The binder covers a patch of β-sheet and neighbouring loops on its target, a MATH domain-containing protein from Rhynchospora. This surface offers an exposed strand edge, a group of aromatic side chains and several positively charged loop residues.

Target sequence: MGANSNMKSKKKNNVWESFLRHFRSPAEPSSAEENVTSSAITVEEVTGSHVFNIDRYSVQKLNAKGRFLQSATFNVGGYDWHLMYYPNGDTRARNCCASIYLKCNAAHKVAAQWTYTVLNQKGTQLWKSCKSNIYTFNNTKCNSWGYSNFLNKWVFESGVRKDDCLVIKCTVTIVKESVQKCVL

Starting binder sequence: MTKKEKLLELAKEALKVVKEMAKKTGYDDMKMYVQYQEDEDALEILVETEVEIDDDDIYELFDKIAKIYEDAGYYVLEGEGSFKKNVALQVQ

In silico complex, binder last:
């Protein structure tokens, strides 16, 4: 890059200073009619939770494998969701496991992550999943995500036995990417 | 060895399972993605294909990968989306 070669002469120190003033002449308007804009990508999160109380759990455990209980619809981020809980697992679950699925009722693409917390009736945490990755709920391709092997039925049985109630809290975070146009 | 290092090392064994499944089924486009979540100290494995994965193949894949991690003392959640082109395991 030879763009700086004309800056080296000491005998041309006034030329160098003139050169620098030309570049750093703040009073001069831009010689080009350049309209500079900018934009930024931002990530916004909206979080909501739903508590699914399953009373008479000993009765619900009589459901056949592949049968589910559906929660009420709940709203997070402007979208309707519900849970499907399989006390004896969906058809693919190991016999020792329950299954749970989160379903989005939206007609369009939604990016979300979730966490499940299993509680007793007093609100004591019996078990909690790690936060999921962000997954896309797409009404035309994939509108539910869940765990076929969610919980080993024996892990929480002692906690449920006292109240005959299983409490599942689902926390859903909607992850929205937005483009913000910034004024310079 | 840290939990992160052990989880990632075992992912090499999980990859062998995925490659064997791809060869057995002819799902040449079967891909495995591995993501370690620092804030959860947990690993997520996602397996994708361009075609819907048969139920028996999903079960075999889950069973073999889950066994690798369960034998090492980890808890495995085995998940899927409703379209069944994506299957995921969360290891904690």

The binder's third strand and the following loop pair with the target's backbone between Ser144 and Asn149, while its other strands reach toward the target's Cys130 to Tyr135. All structures here are computed, and every effect rests on a prediction of the interface, not on a measurement. Each design is made from the best design so far, and only improvements are carried forward.

## Design 1: N86I

Asn86, on the binder's fourth strand, rests against the target's Trp145. N86I is predicted to destabilize the complex. The variant cannot be placed reliably on the target, so contacts do not explain why a hydrophobic side chain fares worse beside this ring.

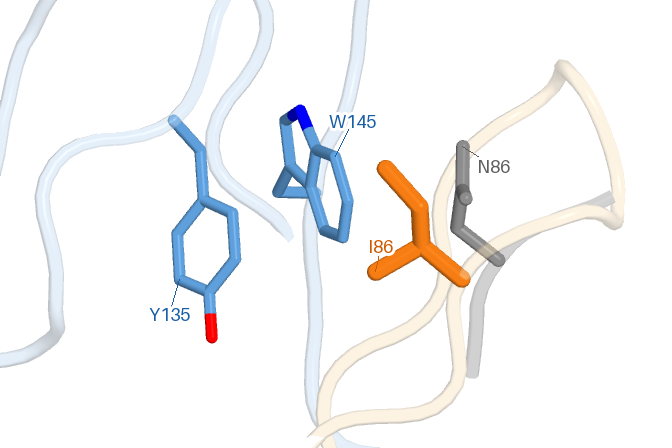
N86I near the target's Tyr135 and Trp145, with the old side chain gray, the new one orange and target residues blue. Throughout, dashed lines are the polar contacts of just the one model drawn; the description keeps to bonds found in a majority of the models.

## Design 2: L46S

Leu46, on the binder's second strand, grazes the target's Tyr135. L46S is expected to leave the binder better able to bind, making this the best design so far. Serine is just as marginal a neighbour of that ring, so the contacts offer no clear reason.

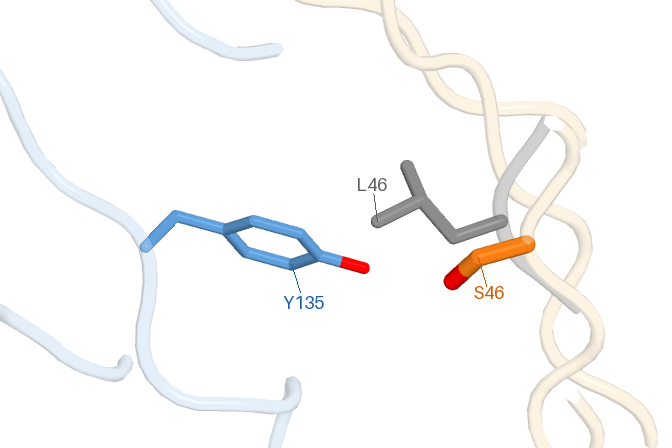
L46S beside the target's Tyr135.

## Design 3: Y75T and S82Q

The binder's third-strand Tyr75 lies against the target's Trp127 and hydrogen-bonds to the backbone of its Phe150 and Asn152. The binder's loop residue Ser82 bonds to the target's backbone at Asn143 and Ser144. Following Y75T and S82Q, predicted binding is greatly reduced. No dependable arrangement emerges, perhaps because both ends of the paired strand are disturbed, though either mutation could be responsible.

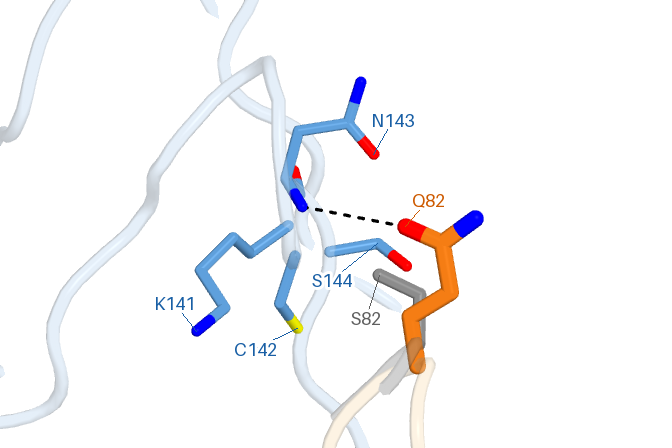
S82Q with the target's Lys141, Cys142, Asn143 and Ser144.

## Design 4: A88G

Ala88, on the binder's fourth strand, lightly brushes the target's Tyr135. A88G destabilizes the modelled complex. Glycine keeps no lasting contact, although the binder's Tyr59 now meets the target's Arg92. Glycine is a poor strand former and may loosen the sheet.

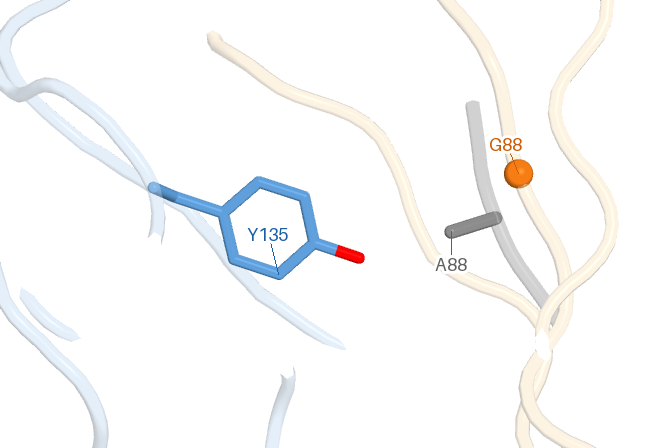
A88G beside the target's Tyr135.

## Design 5: E44H and E80Y

The binder's second-strand Glu44 touches and hydrogen-bonds to the target's Asn133 and Tyr135. Its third-strand Glu80 forms a salt bridge with the target's Arg92 and pairs with the target's backbone at Gly146. The E44H and E80Y variant is predicted to bind better and becomes the best design so far.

His44 bonds to the backbone of the target's Lys131 and lies against its Ser132 and Asn133. Tyr80 keeps the backbone pairing and leans on the target's Arg92. Elsewhere, the binder's Gln90 switches its hydrogen bond from the target's Lys131 to Tyr147, and the binder's Lys84 no longer sits near the like charge of that arginine. Added packing may outweigh the lost salt bridge, but neither mutation can be credited alone.

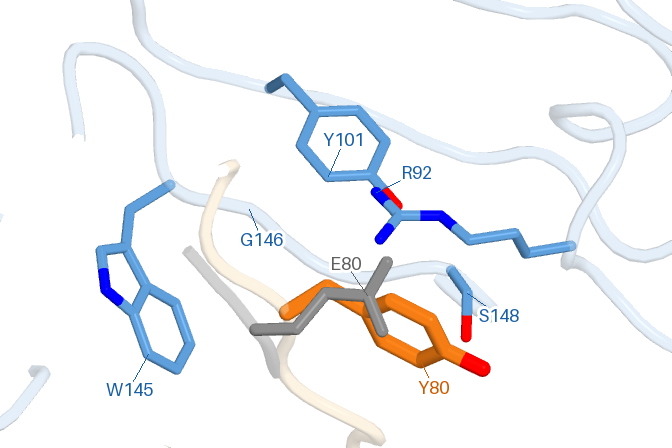
E80Y among the target's Arg92, Tyr101, Trp145, Gly146 and Ser148.

## Design 6: E38G and Y59H

The binder's loop residue Glu38 has no consistent partner on the target, while Tyr59, on its second helix, touches the target's Arg92 and bonds to that residue's backbone. Following E38G and Y59H, computed binding is essentially unaltered. Gly38 stays clear of the target and histidine reproduces the tyrosine's contacts, which probably explains the tolerance. Neither mutation is kept.

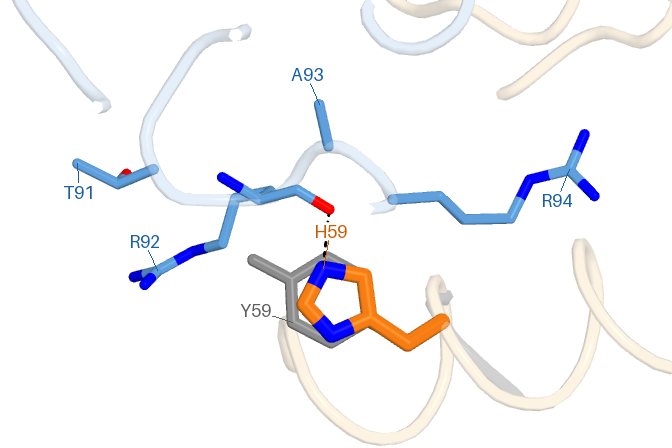
Y59H beside the target's loop from Thr91 to Arg94.

## Design 7: Q90P

Gln90, on the binder's fourth strand, touches the target's Cys130 and Tyr147 and hydrogen-bonds to the latter. Q90P is predicted to stabilize the complex and joins the best design so far. Proline keeps only the packing against the tyrosine, and the binder's Asn86 regains contact with the target's Trp145. A compact, nonpolar ring may suit this aromatic surface better than a flexible amide.

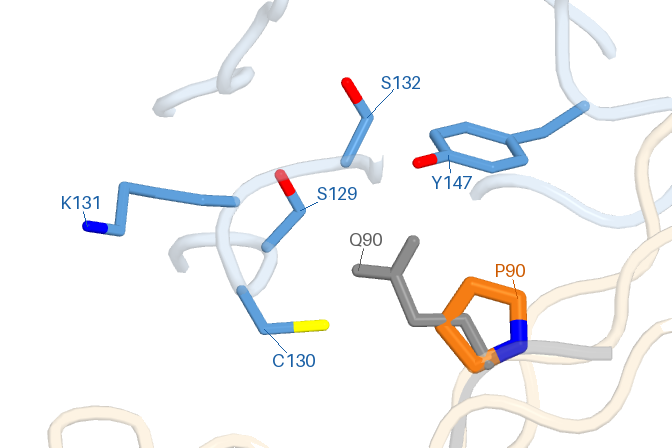
Q90P with the target's Tyr147 and Ser129 to Ser132.

## Design 8: Q37E and E40V

Gln37, on the binder's first strand, bonds to the backbone of the target's Lys131, and Glu40, in the next binder loop, lies against the target's Cys130 and Lys131. Q37E with E40V is expected to leave the binder far less able to bind. The variant finds no reliable placement. Glutamate cannot donate a hydrogen bond as glutamine can, which may matter here, but valine could also distort the loop.

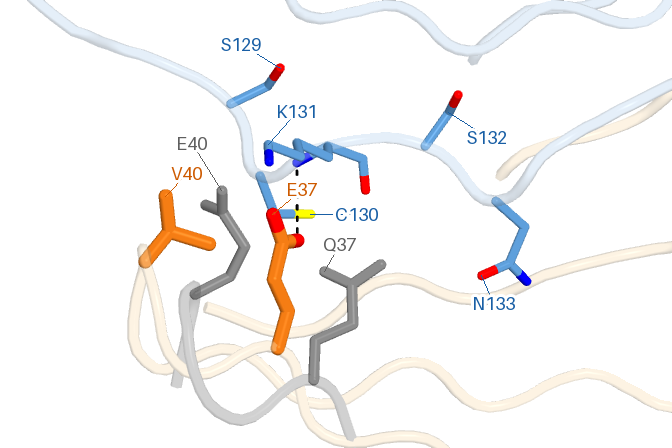
Q37E and E40V along the target's loop from Ser129 to Asn133.

## Design 9: K85F

Lys85 sits in a binder loop without persistent target contact. Following K85F, predicted binding is reduced. Phenylalanine finds no partner either. The binder's Asp63 now touches the target's Arg94, while the binder's Tyr80 loses its hold on the target's Tyr101, so the cost may be indirect.

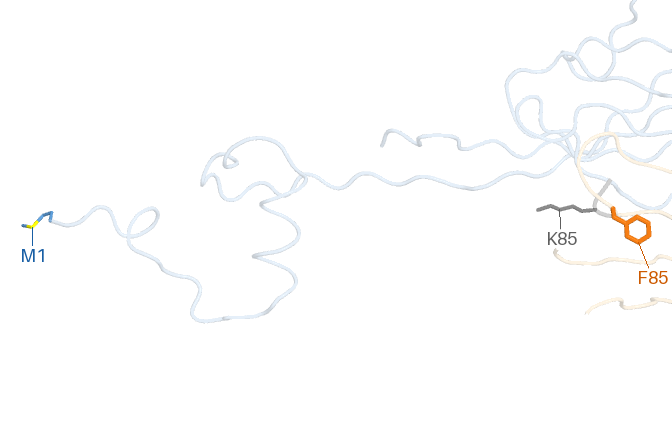
K85F with the target's Met1.

## Design 10: F62T

Phe62, on the binder's second helix, only just reaches the target's Ser148. F62T leaves the modelled complex about as stable as before and is not kept. Threonine makes no regular contact, and the binder's Tyr80 trades the target's Tyr101 for Ser148. The phenyl ring apparently adds little to the interface.

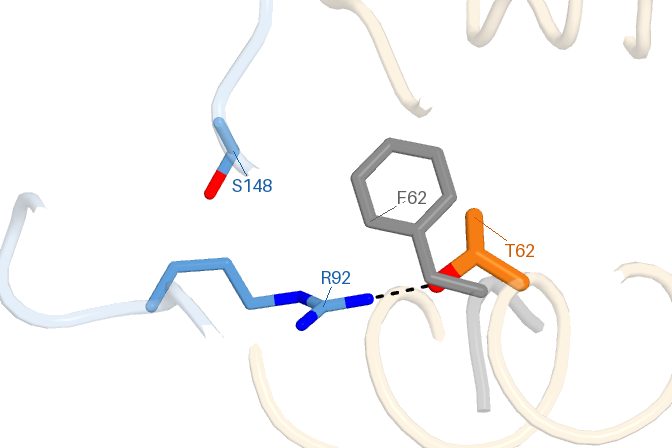
F62T near the target's Arg92 and Ser148.

## Design 11: A66K and P90W

Ala66, on the binder's second helix, grazes the target's Arg94, and the binder's Pro90 rests on the target's Tyr147. Together, A66K and P90W are predicted to destabilize the complex severely, leaving no trustworthy structure. Lysine may be repelled by the arginine, or tryptophan may be too large for a site that accepts glutamine and proline.

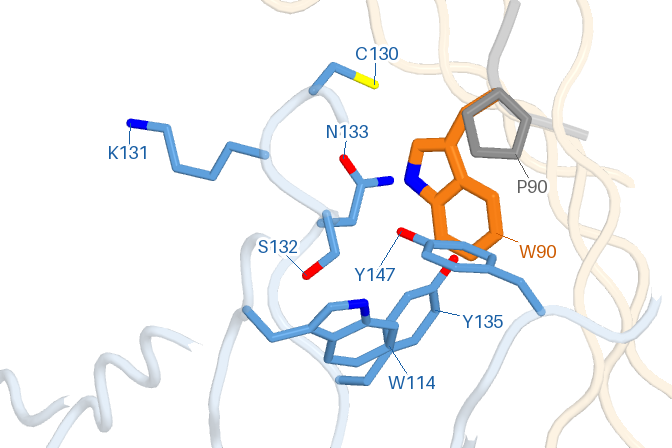
P90W amid target residues including Trp114, Cys130, Tyr135 and Tyr147.

## Design 12: G79P

Gly79, in the middle of the binder's third strand, skims the target's Gly146, Tyr147 and Ser148. The G79P variant is expected to be far less able to bind. The binder shifts, with proline just brushing the tyrosine. Despite some new loop contacts, the binder's Ala42, His44 and Glu70 lose interactions with the target's Cys130, Lys131 and Arg94, respectively. Proline's constrained backbone probably bends the pairing strand.

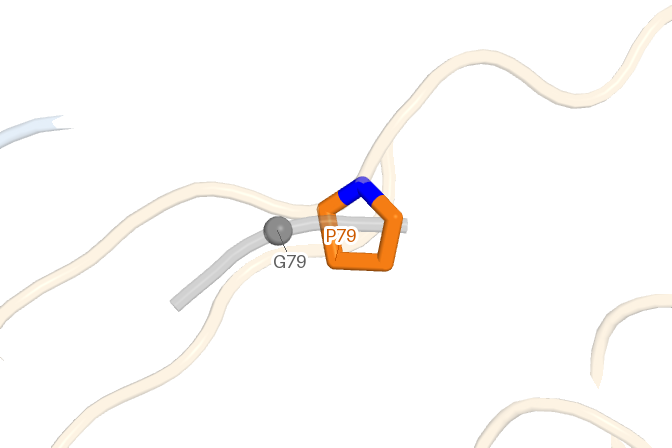
G79P, with the old binder laid onto the new pose and no target residue near enough to draw.

## Design 13: Y75V and G81I

On the binder's third strand, Tyr75 touches the target's Trp127 and Asn152 and bonds to the nearby backbone, while Gly81 lightly meets the target's Cys142, Ser144 and Trp145. Following Y75V and G81I, computed binding falls sharply, and the binder's position becomes uncertain. Valine, like threonine earlier, lacks the aromatic ring, and isoleucine may crowd the target's strand, but these effects cannot be separated.

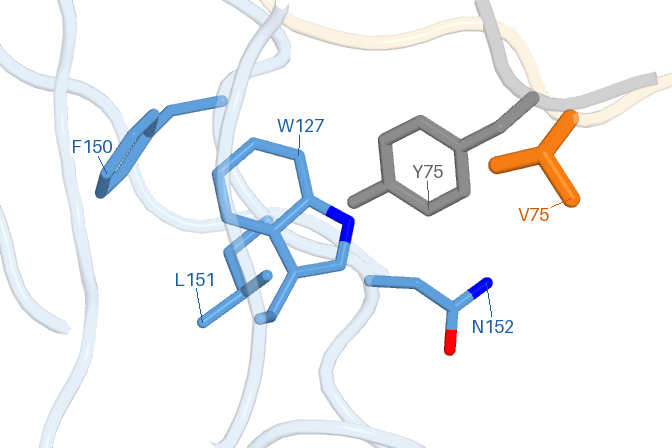
Y75V, laid onto the earlier design's pose, with the target's Trp127, Phe150, Leu151 and Asn152.

## Design 14: L77F

Leu77, on the binder's third strand, nestles among the target's Trp127, Tyr147 and Phe150. L77F is predicted to destabilize the complex greatly. Phenylalanine touches the same rings and also the target's Ser129, so lost contacts are not the explanation. The larger, more rigid side chain may fit this hollow poorly.

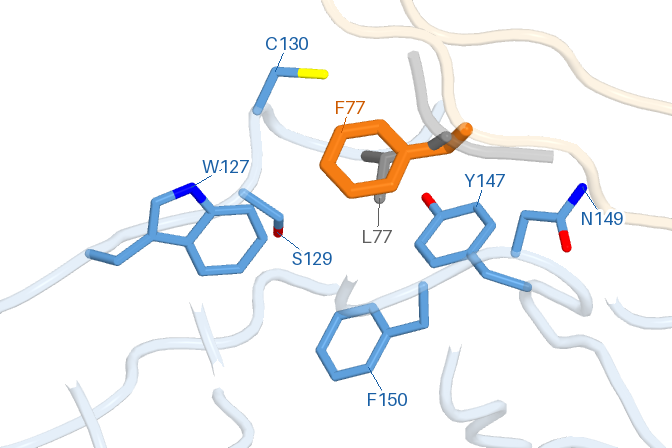
L77F among target residues including Trp127, Ser129, Tyr147 and Phe150.

## Design 15: S46Q and Y80P

The binder's Ser46 sits at the fringe of the target's Asn133 and Tyr135. The binder's Tyr80 hydrogen-bonds to the target's Asp90, Arg92 and Tyr101, besides pairing with its Gly146. S46Q with Y80P is expected to weaken binding drastically, and no credible arrangement results. Proline lacks the backbone NH used in strand pairing, making it the likelier cause, although it is not tested alone.

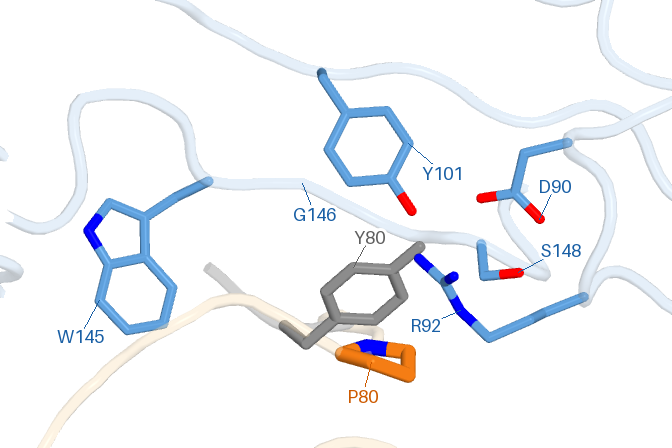
Y80P with target residues including Asp90, Arg92, Tyr101 and Gly146.

## Design 16: Q35N and Y80I

Gln35, on the binder's first strand, hardly reaches the target's Asn133. The binder's Tyr80 makes the bonds just described and lies against the target's Arg92 and Tyr101. Following Q35N and Y80I, predicted binding is enhanced, and both enter the best design so far.

The shorter Asn35 hydrogen-bonds to the target's Asn133. Ile80 gives up the side-chain hydrogen bonds but still touches the target's Tyr101 and pairs with its Gly146. Packing and a strand-friendly backbone may be what this position needs, though the gain could come from either mutation.

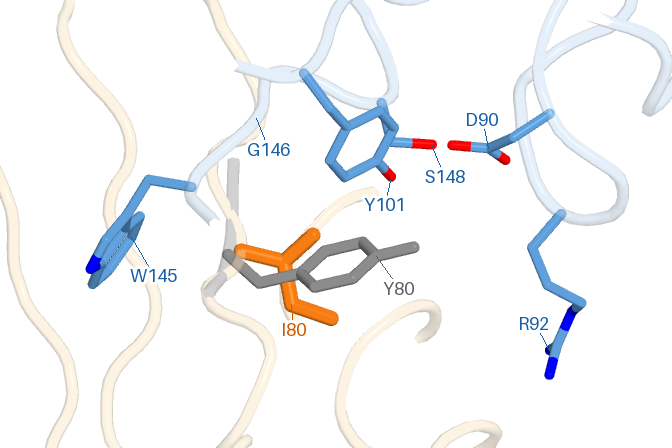
Y80I with target residues including Arg92, Tyr101, Trp145 and Gly146.

## Design 17: E70H and Y75F

Glu70, on the binder's second helix, forms a salt bridge with the target's Arg94. The binder's Tyr75 rests on the target's Trp127 and bonds to the backbone of its Phe150 and Asn152. E70H and Y75F leave the predicted stability of the complex roughly unchanged and are not kept.

His70 only grazes the arginine, but the binder's Asp63 takes over the salt bridge. Phe75 loses the hydrogen bonds yet contacts the target's Trp127, Leu151 and Val155. These new interactions plausibly offset the losses.

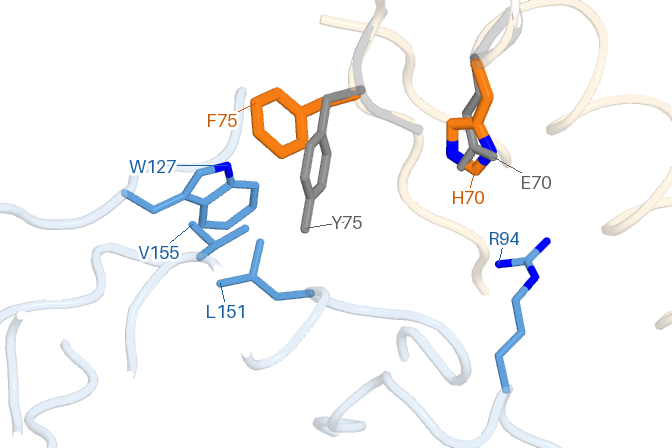
Y75F and E70H, with the old binder laid onto the new pose, beside the target's Arg94, Trp127, Leu151 and Val155.

## What the target wants

The best design overall is design 16, which differs from the start by Q35N, E44H, L46S, E80I and Q90P. Its interface is modelled with confidence, and it is predicted to bind far better than the starting binder.

Final binder sequence: MTKKEKLLELAKEALKVVKEMAKKTGYDDMKMYVNYQEDEDALHISVETEVEIDDDDIYELFDKIAKIYEDAGYYVLEGIGSFKKNVALPVQ

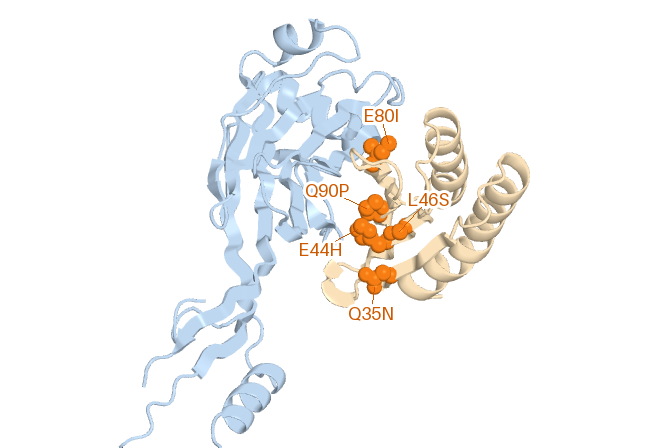
The final complex, with the target pale blue, the binder pale orange and side chains that differ from the start as orange spheres.

The predictions favor an undistorted third strand, with binder residues 78, 80 and 82 pairing along the target's backbone from Ser144 to Asn149. Along that strand they favor leucine at 77 in the aromatic hollow and, judging from paired mutations, an aromatic ring at 75 and a side chain that packs well, such as isoleucine, at 80.

Around this core, the favored binder has a compact proline at 90 against the target's Tyr147 and a small serine at 46. Its polar Asn35, Gln37 and His44 hydrogen-bond to the target's loop from Lys131 to Asn133, and acidic residues on its second helix face the target's Arg92 and Arg94.

The predictions argue against proline at binder position 79 and probably 80, phenylalanine at 77, glycine at 88 and the hydrophobic replacements tried at 85 and 86. Less certainly, because the mutations come in pairs, they disfavor losing the ring at 75, adding bulk at 81, 82 or 90, placing lysine at 66, and combining glutamate at 37 with valine at 40.